Researcher: The target is a META domain-containing protein from unclassified Myroides: MKKLGLGIAVVCALITAGCKSQAVQSEQNQSQMTTPTKTFEIEGEWVLIDMKSHYMTDETLEDLFPVKIPFMVVDAKEMMIYGNNGCNVYRGPIKQLDEQRFILDKGVASTLKYCSGVKQTVYMQVLGEVKEYKVENDTLLLHSKDEKVYLKFKKSK

The starting binder is a nanobody: QVQLQESGGGTVQPGGSLKLSCSAAPELKLRHFDVGWFRQAPGQEREFVAGITSKDNRTYYADSVKGRFTISRDNAMNAVYLQMNSVKAEDTAVYYCAAQLGLSGITDPDEYDYWGQGTQVTVSS

Here is the predicted structure of the unmutated complex.
């Protein structure tokens, strides 16, 4: 009474064209027919390139973060973020993540070092307000539902 | 607030070997970071020893340790190692591991965000 998955057989043969080393992946018809592993384009390492908050008008990123530019690592396997907010390292759990939503738990915590002139609190406030994300061309946009505040990142290479 | 932990320090004879380990809590995955080893001897400034990049595991060494020390990474163990061979009296120091996202040069300690507390290495005759 055991039913084997369907699609198993088809995967293997095909791609013989470009490169013979492709035989590595696969054979067979009895393939990788698992459900797709949940991978999200937000996974990875991201460096801040733009921010809009309720509390600022014409400040540049250099004005806001004279010591270090914020970064964020998104680890979707562990459902965690961590990084630097311009002064302090931070970490916290991701409450909800799918192809559109990115919602943090209230448990995001940071270290408490003082850095004169750094607007780390503004970064953390916007980070707490974002609800959705989009990735295009190695650019990550995190934004509030009404899109009035956002963080924009470039993929770190 | 220690995010990285060194181990494996101790006393070793000149010409001997020692292996240092740098590990992190599970929620801080070292695979995302460039990792460096630094050392500080009494009366000296902290200096770069070795580094390994996250992207392609490229390695870098201070001239004083080239050919004697080897840095390596094991992402499954969430750890980075420093194999110290043919040690000399000048290698006596506190050794620190540190991690950074890799935005700036691997040899600059001011670019590192996560640090261990250090482990003492003593080369005694």
């Amino acid at each position: 009474m055991k039913k084997l998955g369907l699609g198993i057989a088809v995967v293997c043969a095909l791609i013989t064209a470009g490169c013979k080393s492709q035989a590595v992946q696969s054979e067979q018809n009895q393939s990788q027919m698992t459900t797709p592993t949940k991978t999200f384009e937000i996974e990875g390492e991201w460096v801040l390139i733009d921010m809009k908050s309720h509390y600022m008008t014409d400040e540049t990123l250099e004005d806001l973060f004279p010591v270090k530019i914020p970064f964020m690592v998104v680890d979707a396997k562990e459902m965690m973020i961590y990084g630097n907010n311009g002064c302090n390292v931070y970490r916290g759990p991701i409450k909800q993540l799918d192809e559109q939503r990115f919602i943090l738990d209230k448990g995001v915590a940071s270290t408490l070092k003082y850095c004169s002139g750094v607007k780390q609190t503004v970064y953390m406030q916007v980070l707490g307000e974002v609800k959705e994300y989009k990735v295009e061309n190695d650019t990550l946009l995190l934004h509030s539902k009404d899109e009035k505040v956002y963080l924009k990142f470039k993929k770190s290479k | 607030q220690v995010q990285l932990q060194e181990s494996g320090g101790g006393t070793v004879q000149p010409g001997g070997s020692l292996k240092l380990s740098c590990s992190a809590a599970p929620e801080l995955k070292l695979r995302h970071f460039d990792v460096g080893w630094f050392r500080q001897a009494p009366g000296q400034e902290r200096e770069f020893v070795a580094g390994i990049t996250s992207k392609d595991n490229r390695t870098y060494y201070a001239d004083s340790v080239k050919g004697r020390f080897t840095i390596s990474r094991d992402n499954a163990m969430n750890a980075v190692y420093l194999q110290m061979n043919s040690v000399k009296a000048e290698d006596t120091a506190v050794y620190y591991c540190a991690a950074q996202l890799g935005l700036s040069g691997i040899t600059d300690p001011d670019e590192y965000d996560y640090w261990g507390q250090g482990t003492q290495v003593t080369v005694s005759s």

How does it sit on the target?

Modeller: The structures are computer-generated and the binding effects are predicted from them, so neither is measured. Numbering is sequential along each chain, with no antibody scheme.

The binder lays CDR1 and CDR3 across a site made mostly of strands. In CDR1, L28 rests on target Y82, F33 on target F71 and Y82, and H32 on target E45 and V73. Binder E27, K29 and R31 form salt bridges with target R91, E78 and E43, respectively. In CDR3, L101 covers target E45 and F71, D113 pairs with target K68, and Y114 meets target V89.

Researcher: What does R to H at position 31 of the binder do in the first trial?

Modeller: It is predicted to be beneficial and gives us the current lead. R31 bridges to target E43, whereas H31 makes no lasting target contact. That salt bridge appears dispensable, though the contacts don't explain the gain.

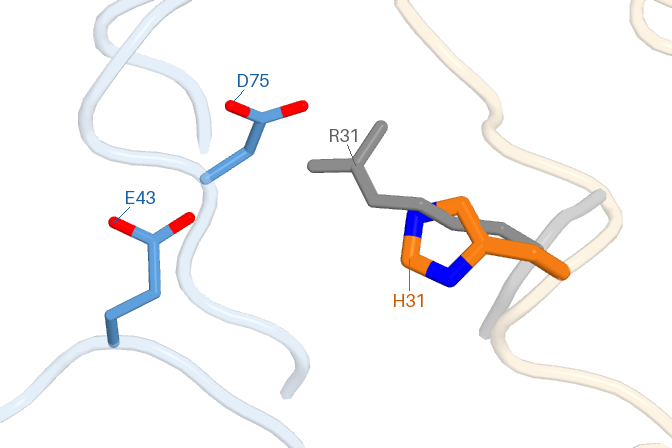
R to H at position 31 near target E43 and D75, with the old side chain gray, the new one orange and target residues blue. These views use one predicted model apiece and draw its polar contacts as dashes; a bond that most other predictions lack is treated as absent in the text.

Researcher: With H31 in place, what about L to M at position 28?

Modeller: Predicted affinity is lower, so L28 stays. Both side chains lie against target Y82. Methionine is unbranched and more flexible, so it may cost more to hold in place.

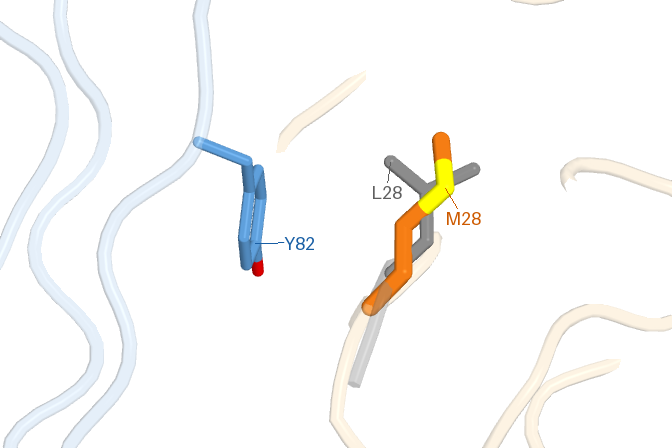
L to M at position 28, beside target Y82.

Researcher: And E to D at position 27?

Modeller: That is predicted to be neutral, and the current lead keeps E27. The shorter acid still touches target M80 and bridges to target R91. It loses its packing against that arginine, while binder F33 gains contact with target V73.

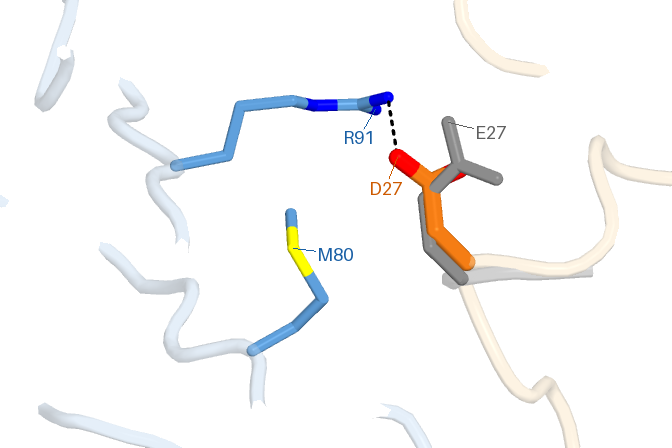
E to D at position 27, with target M80 and R91.

Researcher: In CDR2, how does S to E at position 54 fare?

Modeller: It underperforms in silico and is dropped. S54 hydrogen-bonds to target K157 in the current lead. Glutamate gives up that bond and brings negative charge near target E45, which probably repels it.

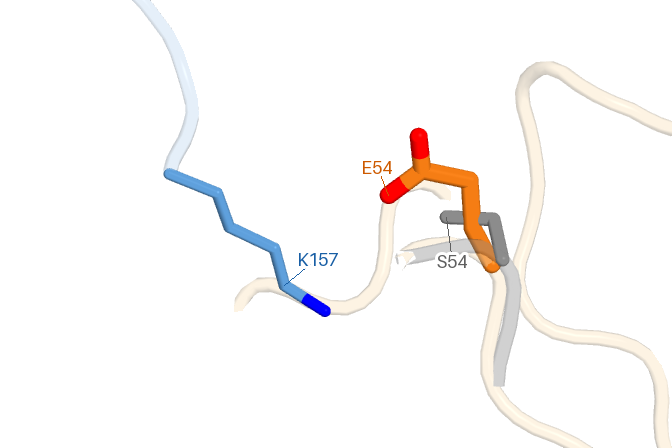
S to E at position 54 near target K157, with the old binder overlaid on the new pose.

Researcher: What about L to Y at position 101, in CDR3?

Modeller: It is predicted to be severely damaging, so L101 stays. Leucine fits against target E45 and F71, but the tyrosine variant cannot be placed reliably. Its larger, rigid ring may not fit against those strands.

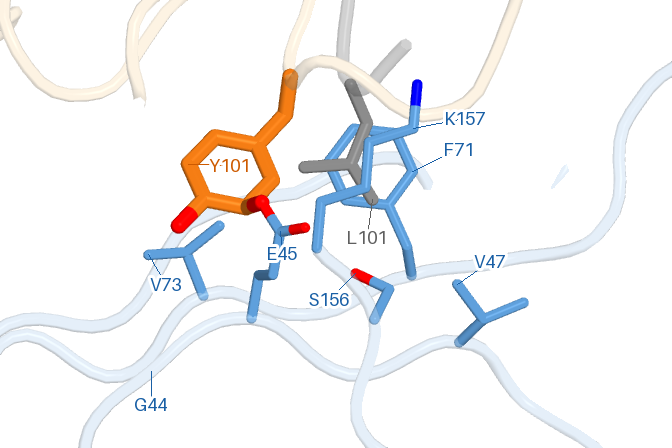
L to Y at position 101, among target residues including E45, V47, F71 and V73.

Researcher: And Y to T at position 114?

Modeller: That variant is far less likely to bind, by the model, and is set aside. Y114 leans on target V89, and with threonine no dependable binding arrangement emerges. A short, polar side chain plausibly cannot cover this hydrophobic spot.

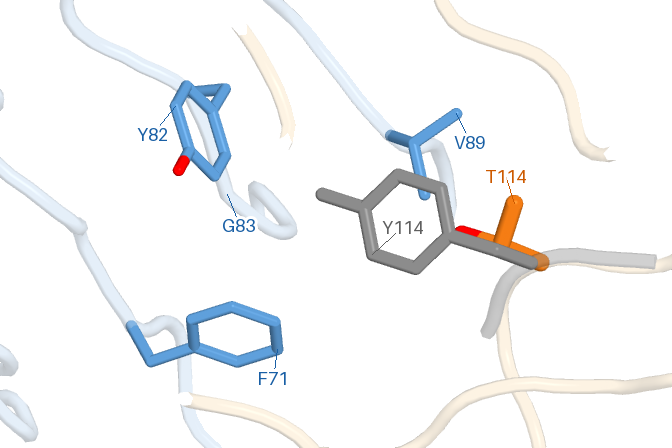
Y to T at position 114, overlaid on the earlier pose, with target F71, Y82, G83 and V89.

Researcher: What happens with D to A at position 113?

Modeller: It is predicted to be strongly deleterious, so D113 remains. Aspartate bridges to K68 in a target loop, hydrogen-bonds to target N84 and touches target F71. Alanine's methyl group can make neither polar interaction, which may be why the variant's placement is uncertain.

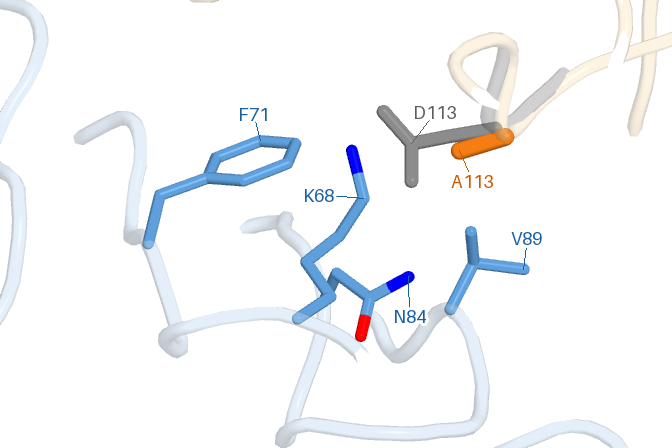
D to A at position 113, overlaid on the earlier pose, with target K68, F71, N84 and V89.

Researcher: Back in CDR1, what about E to L at position 27?

Modeller: It is predicted to be tolerated, with no gain, so the current lead stands. Leucine loses the salt bridge to target R91 and lies against target E78 and M80. Packing may compensate, suggesting that this position needs no charge.

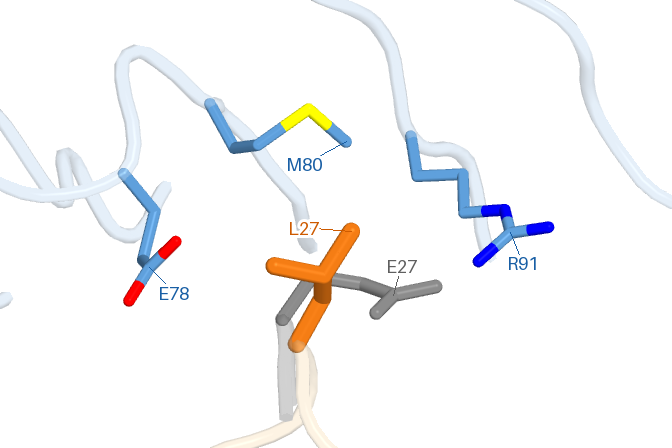
E to L at position 27, with target E78, M80 and R91.

Researcher: And L to Q at position 28?

Modeller: Predicted affinity is much lower, and the mutation is discarded. Leucine offers target Y82 a nonpolar surface, while the glutamine variant finds no convincing fit. Taken with methionine, this suggests that flexible, unbranched side chains suit the position poorly, especially polar ones.

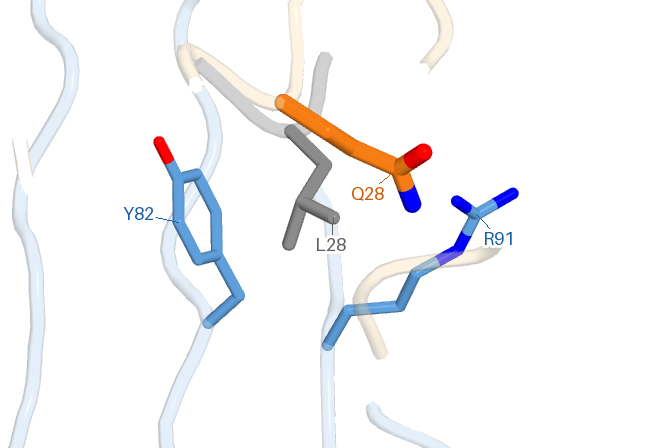
L to Q at position 28, overlaid on the earlier pose, with target Y82 and R91.

Researcher: How does D to Y at position 113 compare with the current lead?

Modeller: It underperforms badly in silico and is not kept. Tyrosine lacks the charge that pairs with target K68 and may crowd target N84. That is an inference, since the modelled complex is unreliable.

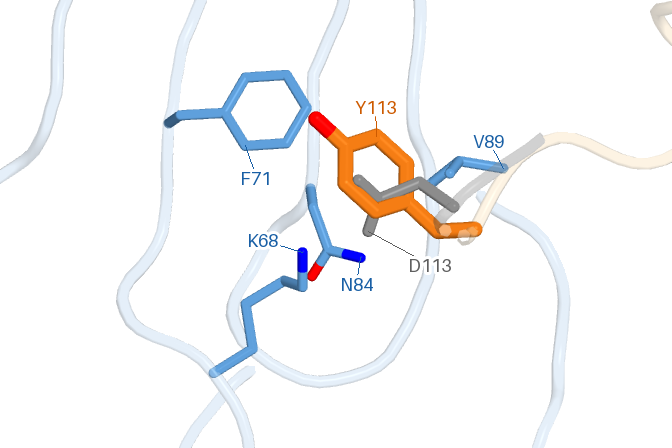
D to Y at position 113, overlaid on the earlier pose, with target K68, F71, N84 and V89.

Researcher: What about L to I at position 28?

Modeller: It is predicted to be advantageous, and I28 joins H31 in the current lead. Where leucine rests on target Y82, isoleucine only grazes that ring and target R91. Binder Y114 gains a hydrogen bond to the backbone of target G83, while binder K29 loses salt bridges to target D75 and E78. Branching nearer the backbone may help by adjusting how the loop sits.

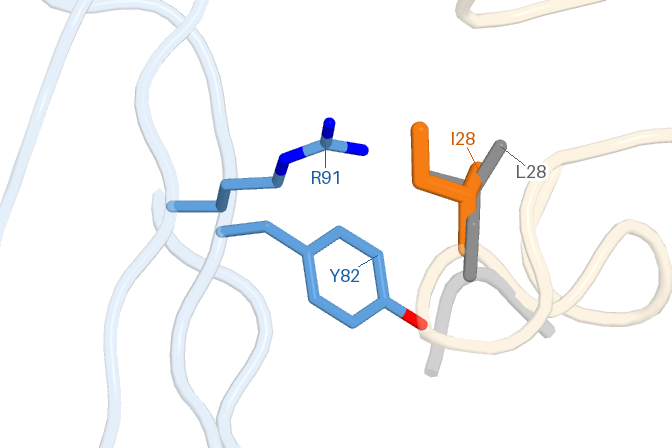
L to I at position 28, beside target Y82 and R91.

Researcher: On this background, what does L to Y at position 101 do?

Modeller: It is again predicted to be severely damaging, and L101 stays. Leucine still contacts target E45 and F71, with a backbone hydrogen bond to target K157. The tyrosine variant has no trustworthy placement, consistent with limited room here.

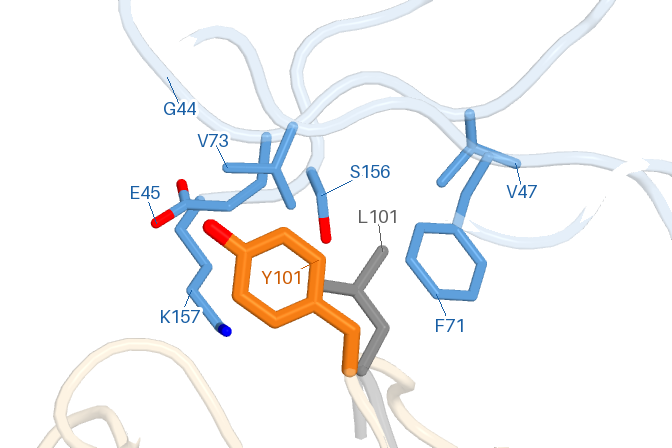
L to Y at position 101, overlaid on the earlier pose, near target residues including E45, F71 and K157.

Researcher: And H to Y at position 32, in CDR1?

Modeller: Predicted affinity is far lower, so H32 is retained. Both rings lie against target E45 and V73, but tyrosine loses the hydrogen bonds to target E45 and Y82 and a backbone bond to target K157. It bonds to target E43 instead, and binder K29 and D34 gain salt bridges to target D75 and K157, respectively. These apparently cannot replace the network around histidine.

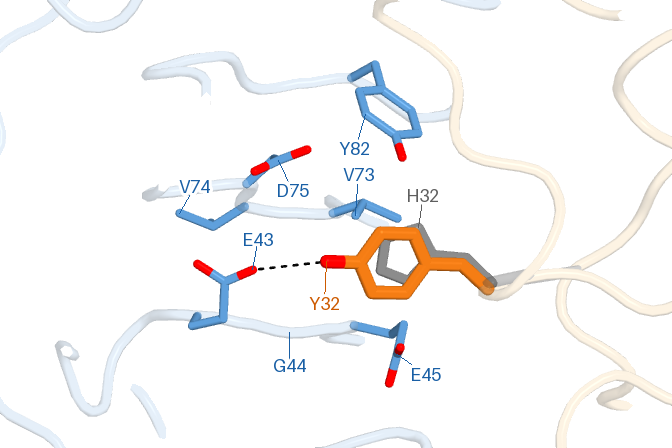
H to Y at position 32, among target residues including E43, E45, V73 and Y82.

Researcher: What comes of E to Y at position 27?

Modeller: It greatly outperforms the current lead in silico and is carried forward. Glutamate touches target M80 and bridges to target R91, whereas tyrosine lies against target Y82 and R91. A broad ring probably suits the neighbouring aromatic and arginine's flat charged group. The gain comes despite binder Y114 losing its bond to target G83.

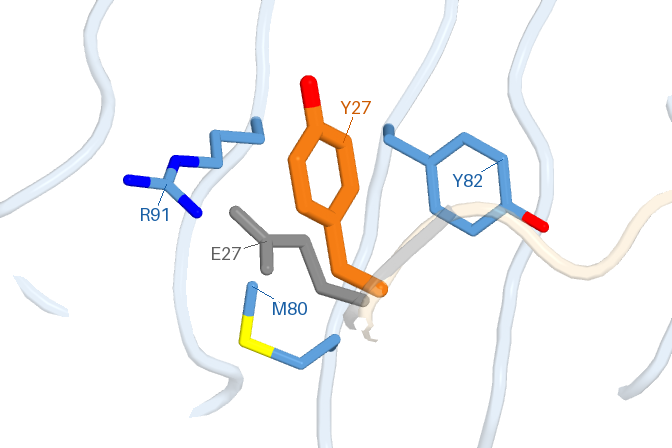
E to Y at position 27, with target M80, Y82 and R91.

Researcher: What about D to S at position 113?

Modeller: It is predicted to be strongly deleterious, and D113 stays. No reliable complex emerges. Serine can hydrogen-bond but is short and uncharged, so aspartate's charge and reach toward target K68 and N84 seem to matter.

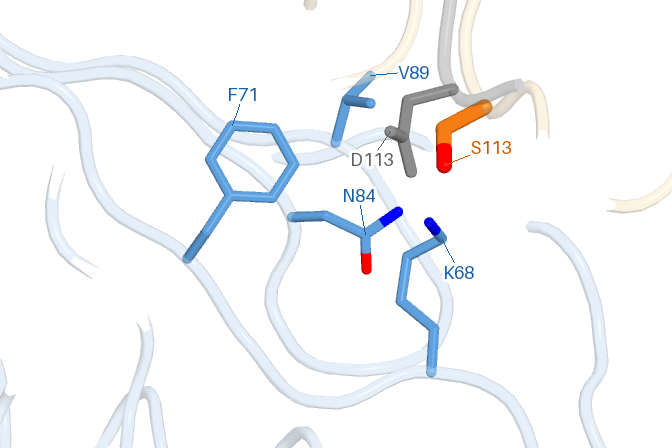
D to S at position 113, overlaid on the earlier pose, with target K68, F71, N84 and V89.

Researcher: And Y to T at position 27?

Modeller: The variant is much less likely to bind, by the model, so Y27 remains. Threonine touches target M80 and hydrogen-bonds to target R91, while binder I28 settles against target Y82. This seems a poor substitute for tyrosine's ring spanning target Y82 and R91.

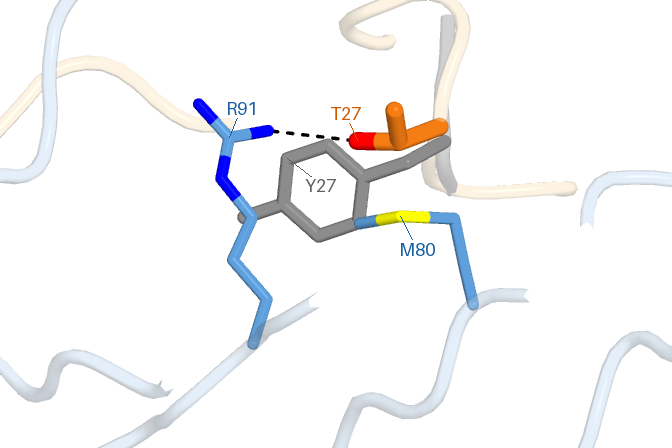
Y to T at position 27 near target M80 and R91, with the old binder overlaid on the new pose.

Researcher: Which design is best overall?

Modeller: The one carrying Y27, I28 and H31, whose predicted affinity is far higher than the starting design's: QVQLQESGGGTVQPGGSLKLSCSAAPYIKLHHFDVGWFRQAPGQEREFVAGITSKDNRTYYADSVKGRFTISRDNAMNAVYLQMNSVKAEDTAVYYCAAQLGLSGITDPDEYDYWGQGTQVTVSS

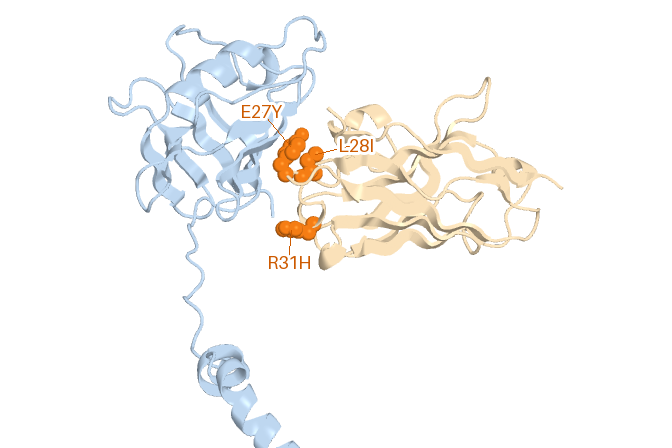
The final complex, with the target pale blue, the binder pale orange and side chains that differ from the start as orange spheres.

Researcher: So what does this target want from a binder?

Modeller: In CDR1, the predictions favor an aromatic ring at 27 against target Y82 and R91, a branched nonpolar residue at 28, preferably isoleucine, and histidine over arginine at 31. They also favor histidine at 32, bonding to target E45, and the small, polar serine at 54 in CDR2, near target K157.

In CDR3, they favor leucine at 101 against target E45 and F71, aspartate at 113 for target K68 and N84, and tyrosine at 114 over target V89. Binder F33 adds aromatic packing, and binder K29 and E111 add backbone hydrogen bonds, but no trial tests them.

The predictions argue against extra bulk at 32 or 101, flexible or polar residues at 28, an acid at 54, shrinking either tyrosine at 27 or 114 to threonine, and replacing D113. Salt bridges appear unequal: those from binder positions 27, 29 and 31 can go, while the one to target K68 looks worth preserving.